Side-chain replacements in a nanobody against chemotaxis protein CheW

The target, CheW from Sphaerotilaceae: MRQMLRLAAAGESLLVPIEAVHEILEVGALTVIPRSPALLRGVMNLRGAVVPVIDLAARFGMAPTQIERRSAIVVVGLEGDAERERLTAGMLVDSVFEVLEVRADQLEPVPTLGVRIPAGLVLGMVNLPGGYSAVLNLEQILHPEQLCELIGAAQAD

The starting nanobody, numbered sequentially rather than by an antibody scheme: QVQLVESGGGLVQAGGSLRLSCVVSGSVDNILGMGWYRQAPGKQRELVAAIYFGGSTKYVDSVKGRFTISKDNAKKTVYLQMNSLKPEDTADYFCNLVAVSFGVLNVWGQGTQVTVSS

Structure prediction before any mutation:
Amino acid sequence: MRQMLRLAAAGESLLVPIEAVHEILEVGALTVIPRSPALLRGVMNLRGAVVPVIDLAARFGMAPTQIERRSAIVVVGLEGDAERERLTAGMLVDSVFEVLEVRADQLEPVPTLGVRIPAGLVLGMVNLPGGYSAVLNLEQILHPEQLCELIGAAQAD
Amino acid sequence: QVQLVESGGGLVQAGGSLRLSCVVSGSVDNILGMGWYRQAPGKQRELVAAIYFGGSTKYVDSVKGRFTISKDNAKKTVYLQMNSLKPEDTADYFCNLVAVSFGVLNVWGQGTQVTVSS
């Protein structure tokens, strides 16, 4: 049994483990990064730390998020293999909803058909009132090697 | 302002070893990866080895089993241990850092020459 934050991006209902969520922010000013991958929407200053902001819809290969009043930045953290090695990033999403509990027996495998989100970015599906929600694979969404490659390609020339 | 300072290059006999060091100076957030590239005369710069956030590594096939990349986060240093050196490894070796700050940081060092004699 785990607590999950429910959110929406690119017309999809999504879940992230609450343990990974550091905070939820209204979308403020972002510093745009020229010559960066489209999924890197910008950076923000969060209490003196530089936090990159990933457009989750764009990370899925879909149209970039249109920022509106319900839009939010979900600040998440990943820990590396070594102690103290941490990566913090914001996920730009369309909306944030409730925290709910998910039992292990509610998690179903990602189906081979009918899911618009790239399968590698999803850990499984959960059937909730109102329909299925996808559990995000944050390690793949914020995959450091893939981001390095995308940044390198965008910076070439 | 982030700078990379390489050291450890030099002249070595084939079959010998060298250890390159790359020290990161300055404050840098959100390092995604660091690596070593090399460029021999008349050739394009090629990746030799990279180490990423989380500890995963990548090597060009020609150095697998001979070279090892590692990092020391406390010293802000990345190392390249080069064993069983061959004349073909002769090149300028450059340190690279990729990070996301108030701009994309794709930082290069000035390079350190490695010459392997037969």
């Amino acid at each position: 049994m785990r607590q999950m934050l429910r959110l929406a991006a690119a017309g999809e209902s999504l879940l992230v483990p609450i343990e990974a969520v550091h905070e939820i922010l209204e979308v403020g000013a972002l510093t745009v990064i020229p010559r960066s991958p489209a999924l890197l929407r910008g950076v923000m200053n969060l209490r003196g730390a530089v936090v990159p902001v990933i457009d989750l819809a764009a990370r899925f290969g879909m149209a970039p998020t249109q920022i509106e009043r319900r839009s939010a930045i979900v600040v998440v953290g990943l820990e590396g293999d070594a102690e103290r090695e941490r990566l913090t990033a914001g996920m730009l999403v369309d909306s944030v909803f409730e925290v709910l509990e998910v039992r292990a027996d509610q998690l179903e495998p990602v189906p081979t058909l009918g899911v618009r989100i790239p399968a590698g970015l999803v850990l499984g599906m959960v059937n909730l009132p109102g329909g299925y929600s996808a559990v995000l694979n944050l390690e793949q969404i914020l995959h450091p090697e893939q981001l390095c490659e995308l940044i390198g390609a965008a910076q070439a020339d | 302002q982030v700078q990379l300072v390489e050291s450890g290059g030099g002249l070595v006999q084939a079959g010998g070893s060298l250890r390159l060091s790359c020290v990161v100076s300055g404050s840098v957030d959100n390092i995604l990866g660091m690596g070593w590239y090399r460029q021999a005369p008349g050739k394009q710069r090629e990746l030799v080895a990279a180490i990423y956030f989380g500890g995963s590594t990548k090597y060009v096939d020609s150095v697998k089993g001979r070279f090892t990349i590692s990092k020391d986060n406390a010293k802000k240093t990345v190392y390249l241990q080069m064993n069983s050196l061959k004349p073909e490894d002769t090149a300028d070796y450059f340190c690279n850092l990729v990070a996301v700050s108030f701009g994309v940081l794709n930082v290069w060092g000035q390079g350190t020459q490695v010459t392997v004699s037969s």

All structures and binding outcomes here are computed, and none has been checked by experiment.

1. Problem: Binder L32, in CDR1, rests against target L87, L147 and C148. How does L32D change binding? Solution: It sharply erodes predicted binding, and no reliable complex emerges. The likely cause is the cost of burying a charge in a hydrophobic patch.

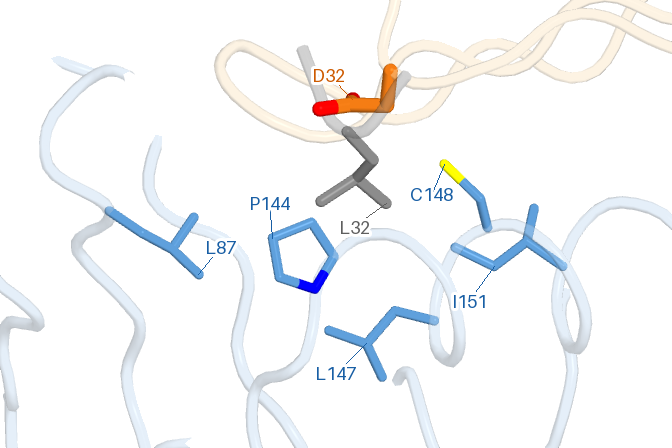
L32D near target L87, L147 and C148, with the old side chain gray, the new one orange and target residues blue. Throughout, dashed lines are the polar contacts of just the one model drawn; the discussion ignores those that don't recur across predictions.

2. Problem: Binder D29, in CDR1, only grazes target V50. Is D29S an improvement? Solution: Yes, a predicted improvement, and this mutant becomes the best design so far. S29 has no lasting target contact, but binder V100 gains target V50 and V51, and binder S101 forms a backbone hydrogen bond with V50. Binder N30 and F102 lose contacts with V50, and binder K58 loses its salt bridge to target E145. The benefit appears indirect.

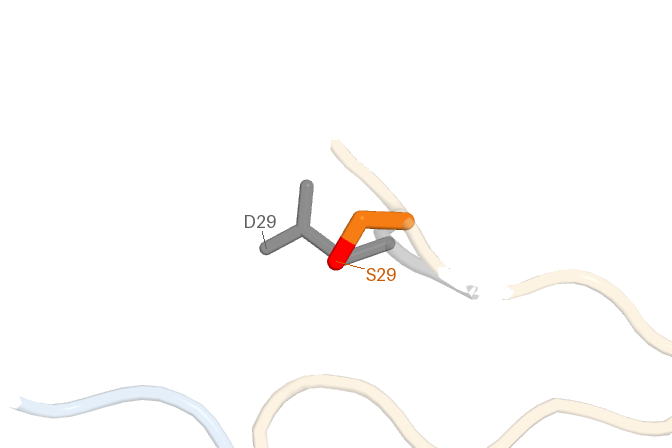
D29S, with the old binder laid onto the new pose and no target residue close enough to draw.

3. Problem: In CDR2, binder Y52 lies against target E145 and C148 and hydrogen-bonds to E149, while the backbone of binder G54 hydrogen-bonds to target E85. Would discarding the Y52L/G54L mutant mean missing a better binder? Solution: No, predicted binding falls steeply. The mutant has no dependable placement, and either replacement could be responsible.

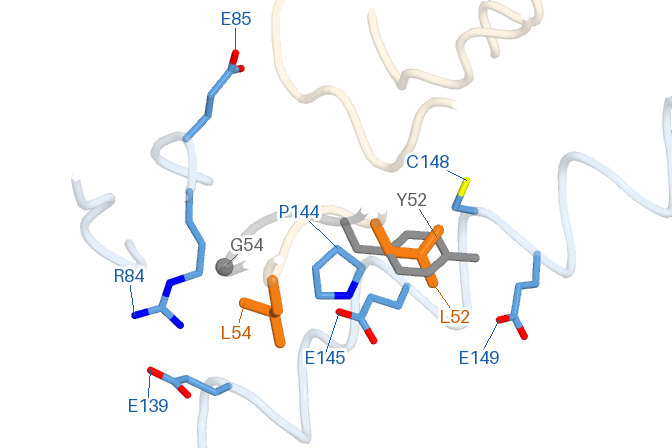
Y52L and G54L near target E85, E145, C148 and E149.

4. Problem: Binder L32 touches target L87, L147 and C148, and binder Y52 touches target E145, C148 and E149. What does L32F/Y52F do? Solution: It greatly weakens modelled binding. F32 trades target C148 for I151, and F52 lacks the E149 hydrogen bond. Binder V100 loses target V51, although binder K58 regains target E145. The two rings may fit poorly together around C148.

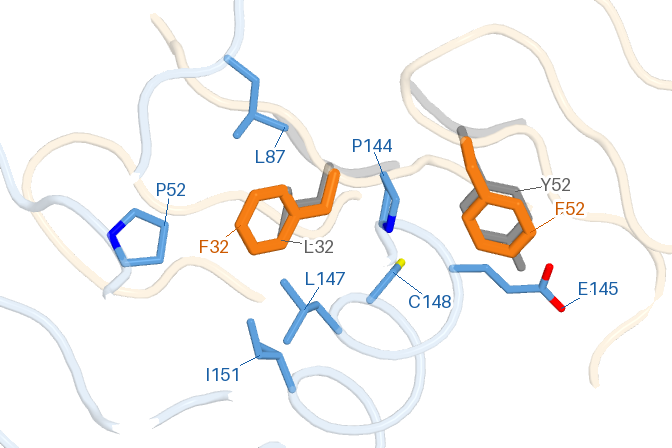
L32F and Y52F near target L87, E145, L147, C148 and I151.

5. Problem: Binder Y52 meets target C148 and the acidic E145 and E149. Does Y52K improve binding? Solution: No, the prediction is a large regression, with no credible docking. Complementary charge apparently cannot substitute for the ring's packing.

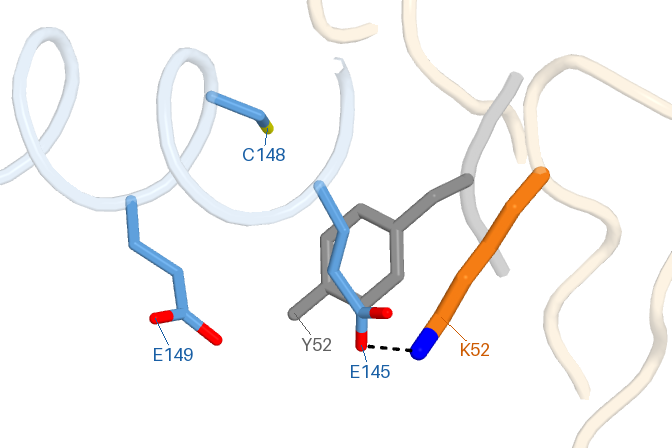
Y52K beside target E145, C148 and E149.

6. Problem: Y52F removes only the hydroxyl of binder Y52, which hydrogen-bonds to target E149. Would dropping this mutant sacrifice a better binder? Solution: No, predicted binding declines. F52 still lies against target E145 and C148, so the missing hydrogen bond probably explains the loss.

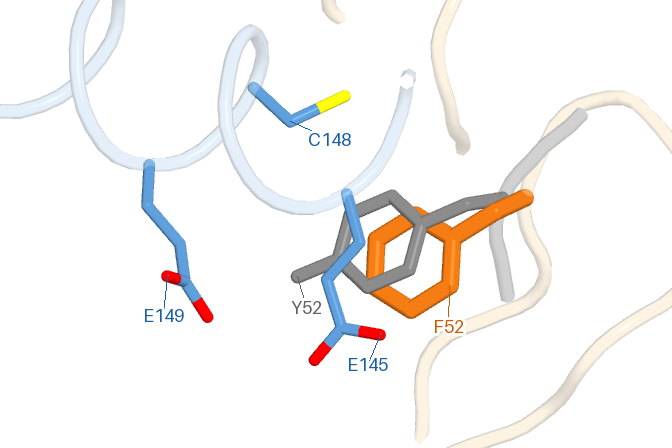
Y52F beside target E145, C148 and E149.

7. Problem: L32W enlarges the binder side chain facing target L87, L147 and C148. How does binding respond? Solution: It is predicted to weaken. W32 keeps those partners and adds target P52, A89, L142, P144 and I151, while binder Y52, K58 and N73 also gain contacts. These gains do not explain the decline, though the large ring may crowd the site.

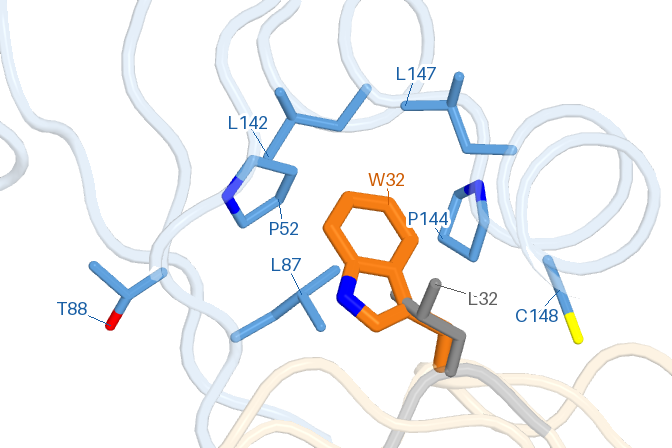
L32W among target P52, L87, L142, P144, L147 and C148.

8. Problem: Binder G54 hydrogen-bonds through its backbone to target E85. Is G54S an improvement? Solution: No, computed binding is far worse, and no trustworthy pose remains. The loop may need a backbone shape that favors glycine, or lack room for a side chain.

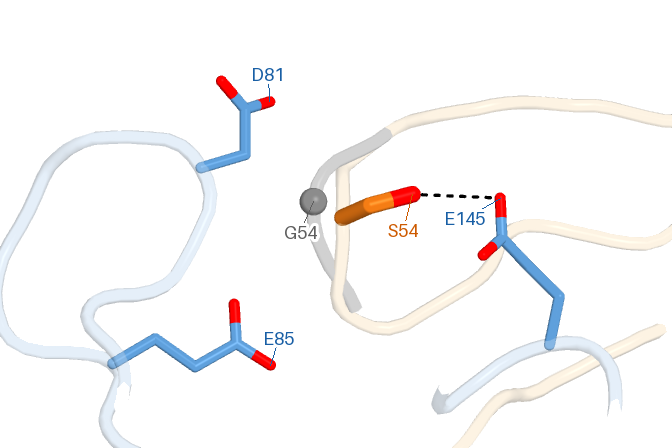
G54S near target D81, E85 and E145.

9. Problem: Binder F53, in CDR2, nestles among target L78, E79, G80, E85, R86, L87 and P144. Binder F102, in CDR3, just brushes target V50. Would setting F53N/F102Y aside lose a better binder? Solution: No, it is predicted to bind about the same and is not carried forward. The pose shifts, and N53 retains only P144. Y102 meets target T31, V43 and V50 and hydrogen-bonds to the N45 backbone, so gains in one loop may offset losses in the other.

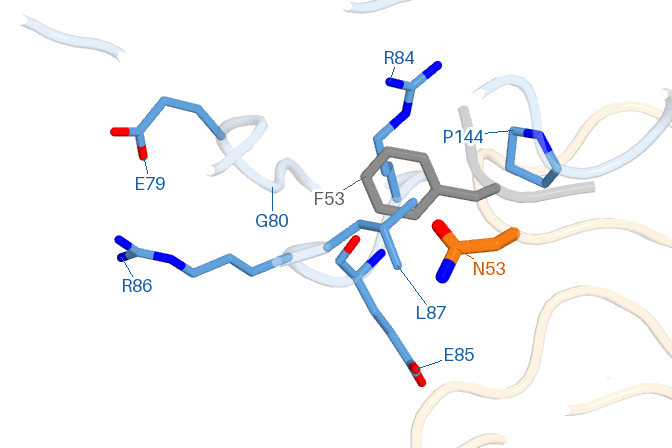
F53N near target E79, G80, E85, R86, L87 and P144.

10. Problem: Binder L32 contacts target L87, L147 and C148. What does L32F do alone? Solution: It leaves predicted binding about as it is, and leucine stays. F32 keeps these contacts and adds target P52 and I151, suggesting that the patch accommodates a plain ring. Pairing it with Y52F costs more than either replacement alone, so the positions seem coupled.

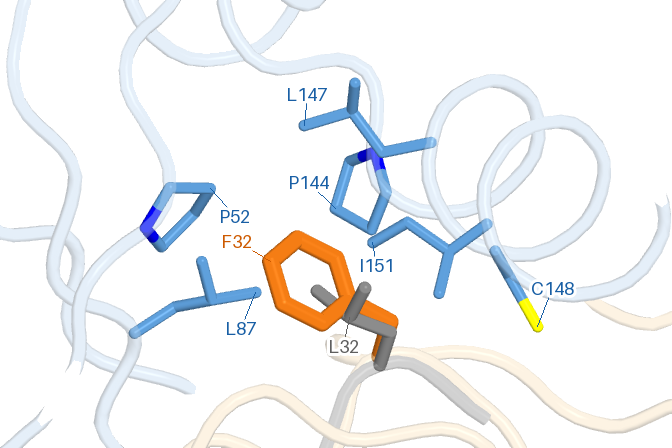
L32F among target P52, L87, L147, C148 and I151.

11. Problem: Does L32Y improve on the binder's leucine against target L87, L147 and C148? Solution: No, a large regression is predicted. Y32 keeps those partners and reaches target P52, while binder N30 loses target L87. Since phenylalanine is tolerated, the likely trouble is a hydroxyl in nonpolar surroundings.

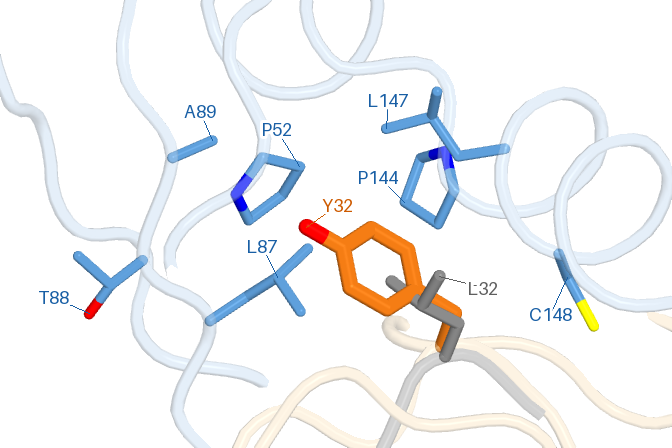
L32Y among target P52, L87, L147 and C148.

12. Problem: Binder Y52 engages target E145, C148 and E149. Would rejecting Y52P mean overlooking a better binder? Solution: No, expected binding drops sharply, with no convincing complex. Proline removes both the aromatic ring and its hydroxyl, and may distort the backbone.

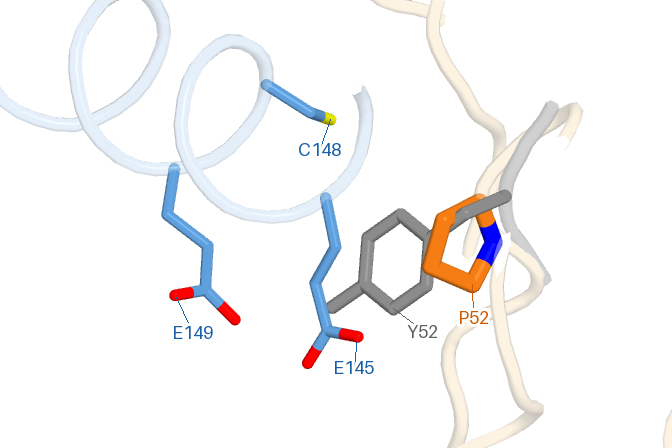
Y52P laid onto the earlier design's pose, beside target E145, C148 and E149.

13. Problem: Binder F53 lies among target L78 to G80, E85 to L87 and P144, and binder G54 hydrogen-bonds to E85. How does F53Y/G54A affect binding? Solution: It severely erodes predicted binding and leaves the placement uncertain. Losing glycine is a plausible cause, given G54S, but the added hydroxyl may also contribute.

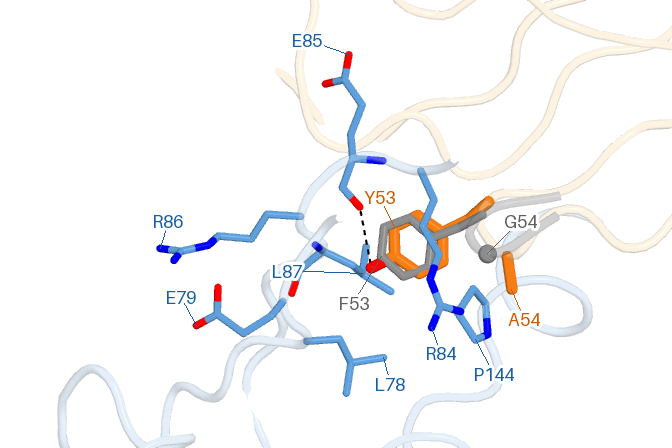
F53Y and G54A near target L78, E79, E85, L87 and P144.

14. Problem: Binder N30, in CDR1, touches target L87 and hydrogen-bonds to the T88 backbone. Binder F53 spans the target patch around E79, L87 and P144. Is N30M/F53L an improvement? Solution: No, a predicted regression. In a shifted pose, M30 keeps L87 without the hydrogen bond, and L53 keeps only L87 and P144. Binder L32 loses target L87 and C148, and binder Y52 loses target E149. Together these losses probably outweigh contacts gained elsewhere.

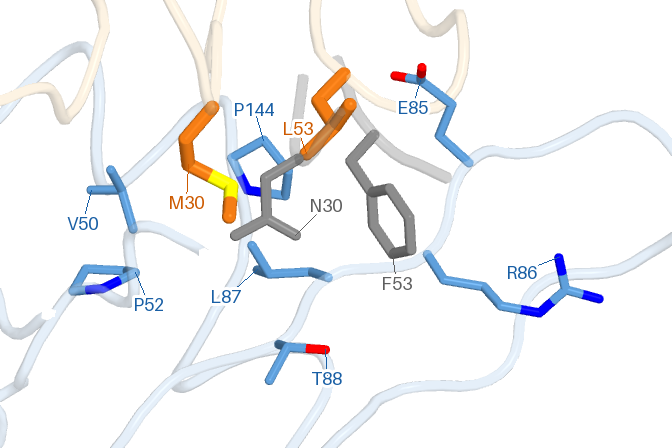
N30M and F53L near target E85, R86, L87, T88 and P144.

15. Problem: Binder V100, in CDR3, sits against target V50, V51 and P52. Would dropping V100L mean missing a better binder? Solution: Yes, it is predicted to bind better and joins D29S in the best design so far. L100 keeps P52 and exchanges the valines for target L40. Binder L32 and Y52 gain target P144, and binder K58 regains its salt bridge to target E145. Leucine's longer reach may improve the hydrophobic fit enough to outweigh hydrogen bonds lost by binder Y52, G54 and S101.

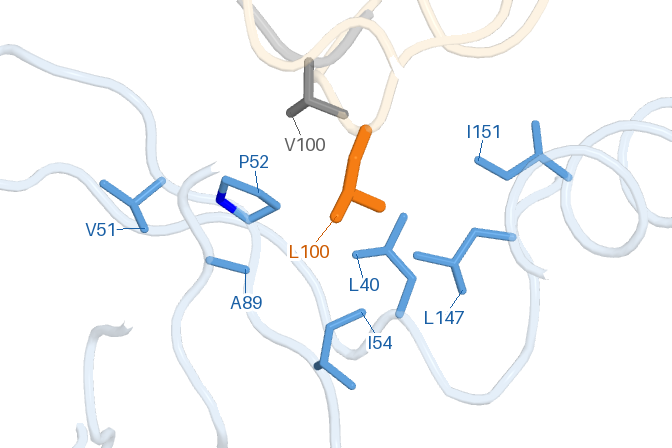
V100L among target L40, V51, P52, L147 and I151.

16. Problem: Binder N30 still touches target L87 and hydrogen-bonds to the T88 backbone. What does N30F do to binding? Solution: It weakens modelled binding drastically, leaving no reliable pose. Phenylalanine's side chain cannot make that bond and may be too bulky here.

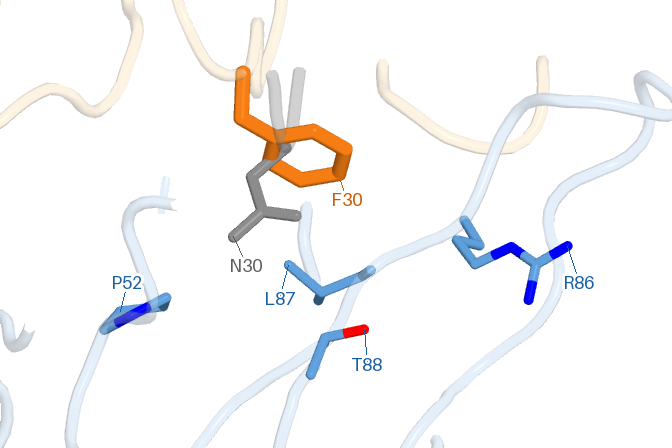
N30F near target P52, R86, L87 and T88.

17. Problem: Binder S56, in CDR2, has no stable target contact, and binder A99, in CDR3, skims target I151. Is S56R/A99S an improvement? Solution: Yes, predicted binding improves, and both replacements are kept. R56 forms a salt bridge with target E145, while S99 still only skims I151. The charge pair is the likelier reason, although neither replacement is tested alone.

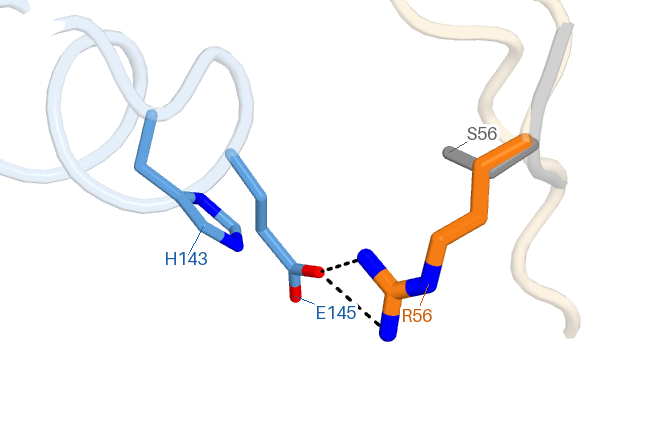
S56R beside target H143 and E145.

The best design overall carries D29S, S56R, A99S and V100L and is predicted to bind far better than the start, with a confidently modelled interface.

Its sequence: QVQLVESGGGLVQAGGSLRLSCVVSGSVSNILGMGWYRQAPGKQRELVAAIYFGGRTKYVDSVKGRFTISKDNAKKTVYLQMNSLKPEDTADYFCNLVSLSFGVLNVWGQGTQVTVSS

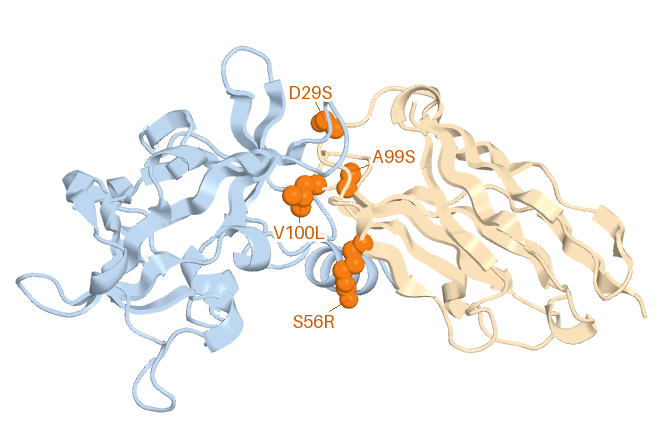
The final complex, with the target pale blue, the binder pale orange and the side chains that differ from the start as orange spheres.

Against CheW, the predictions favor nonpolar packing supported by polar contacts. Binder position 32 suits leucine, or phenylalanine if Y52 is retained, against target L87, L147 and C148. Position 100 prefers leucine to valine, reaching target L40 and P52. Binder Y52 does best as tyrosine on the target helix bearing E145 and C148, and the small, polar binder N30 suits the target T88 backbone. Binder F53 and F102 supply aromatic packing, though F53N with F102Y is tolerated, and binder V98 covers target C148 and I151.

The favored design also pairs binder R56 and K58 with target E145, and binder framework K71 with target E85, while keeping serine at binder position 29 and glycine at 54. In the binder, the predictions argue against aspartate, tyrosine or tryptophan at 32, nonaromatic residues at 52, large hydrophobic residues at 30, and adding a side chain at 54.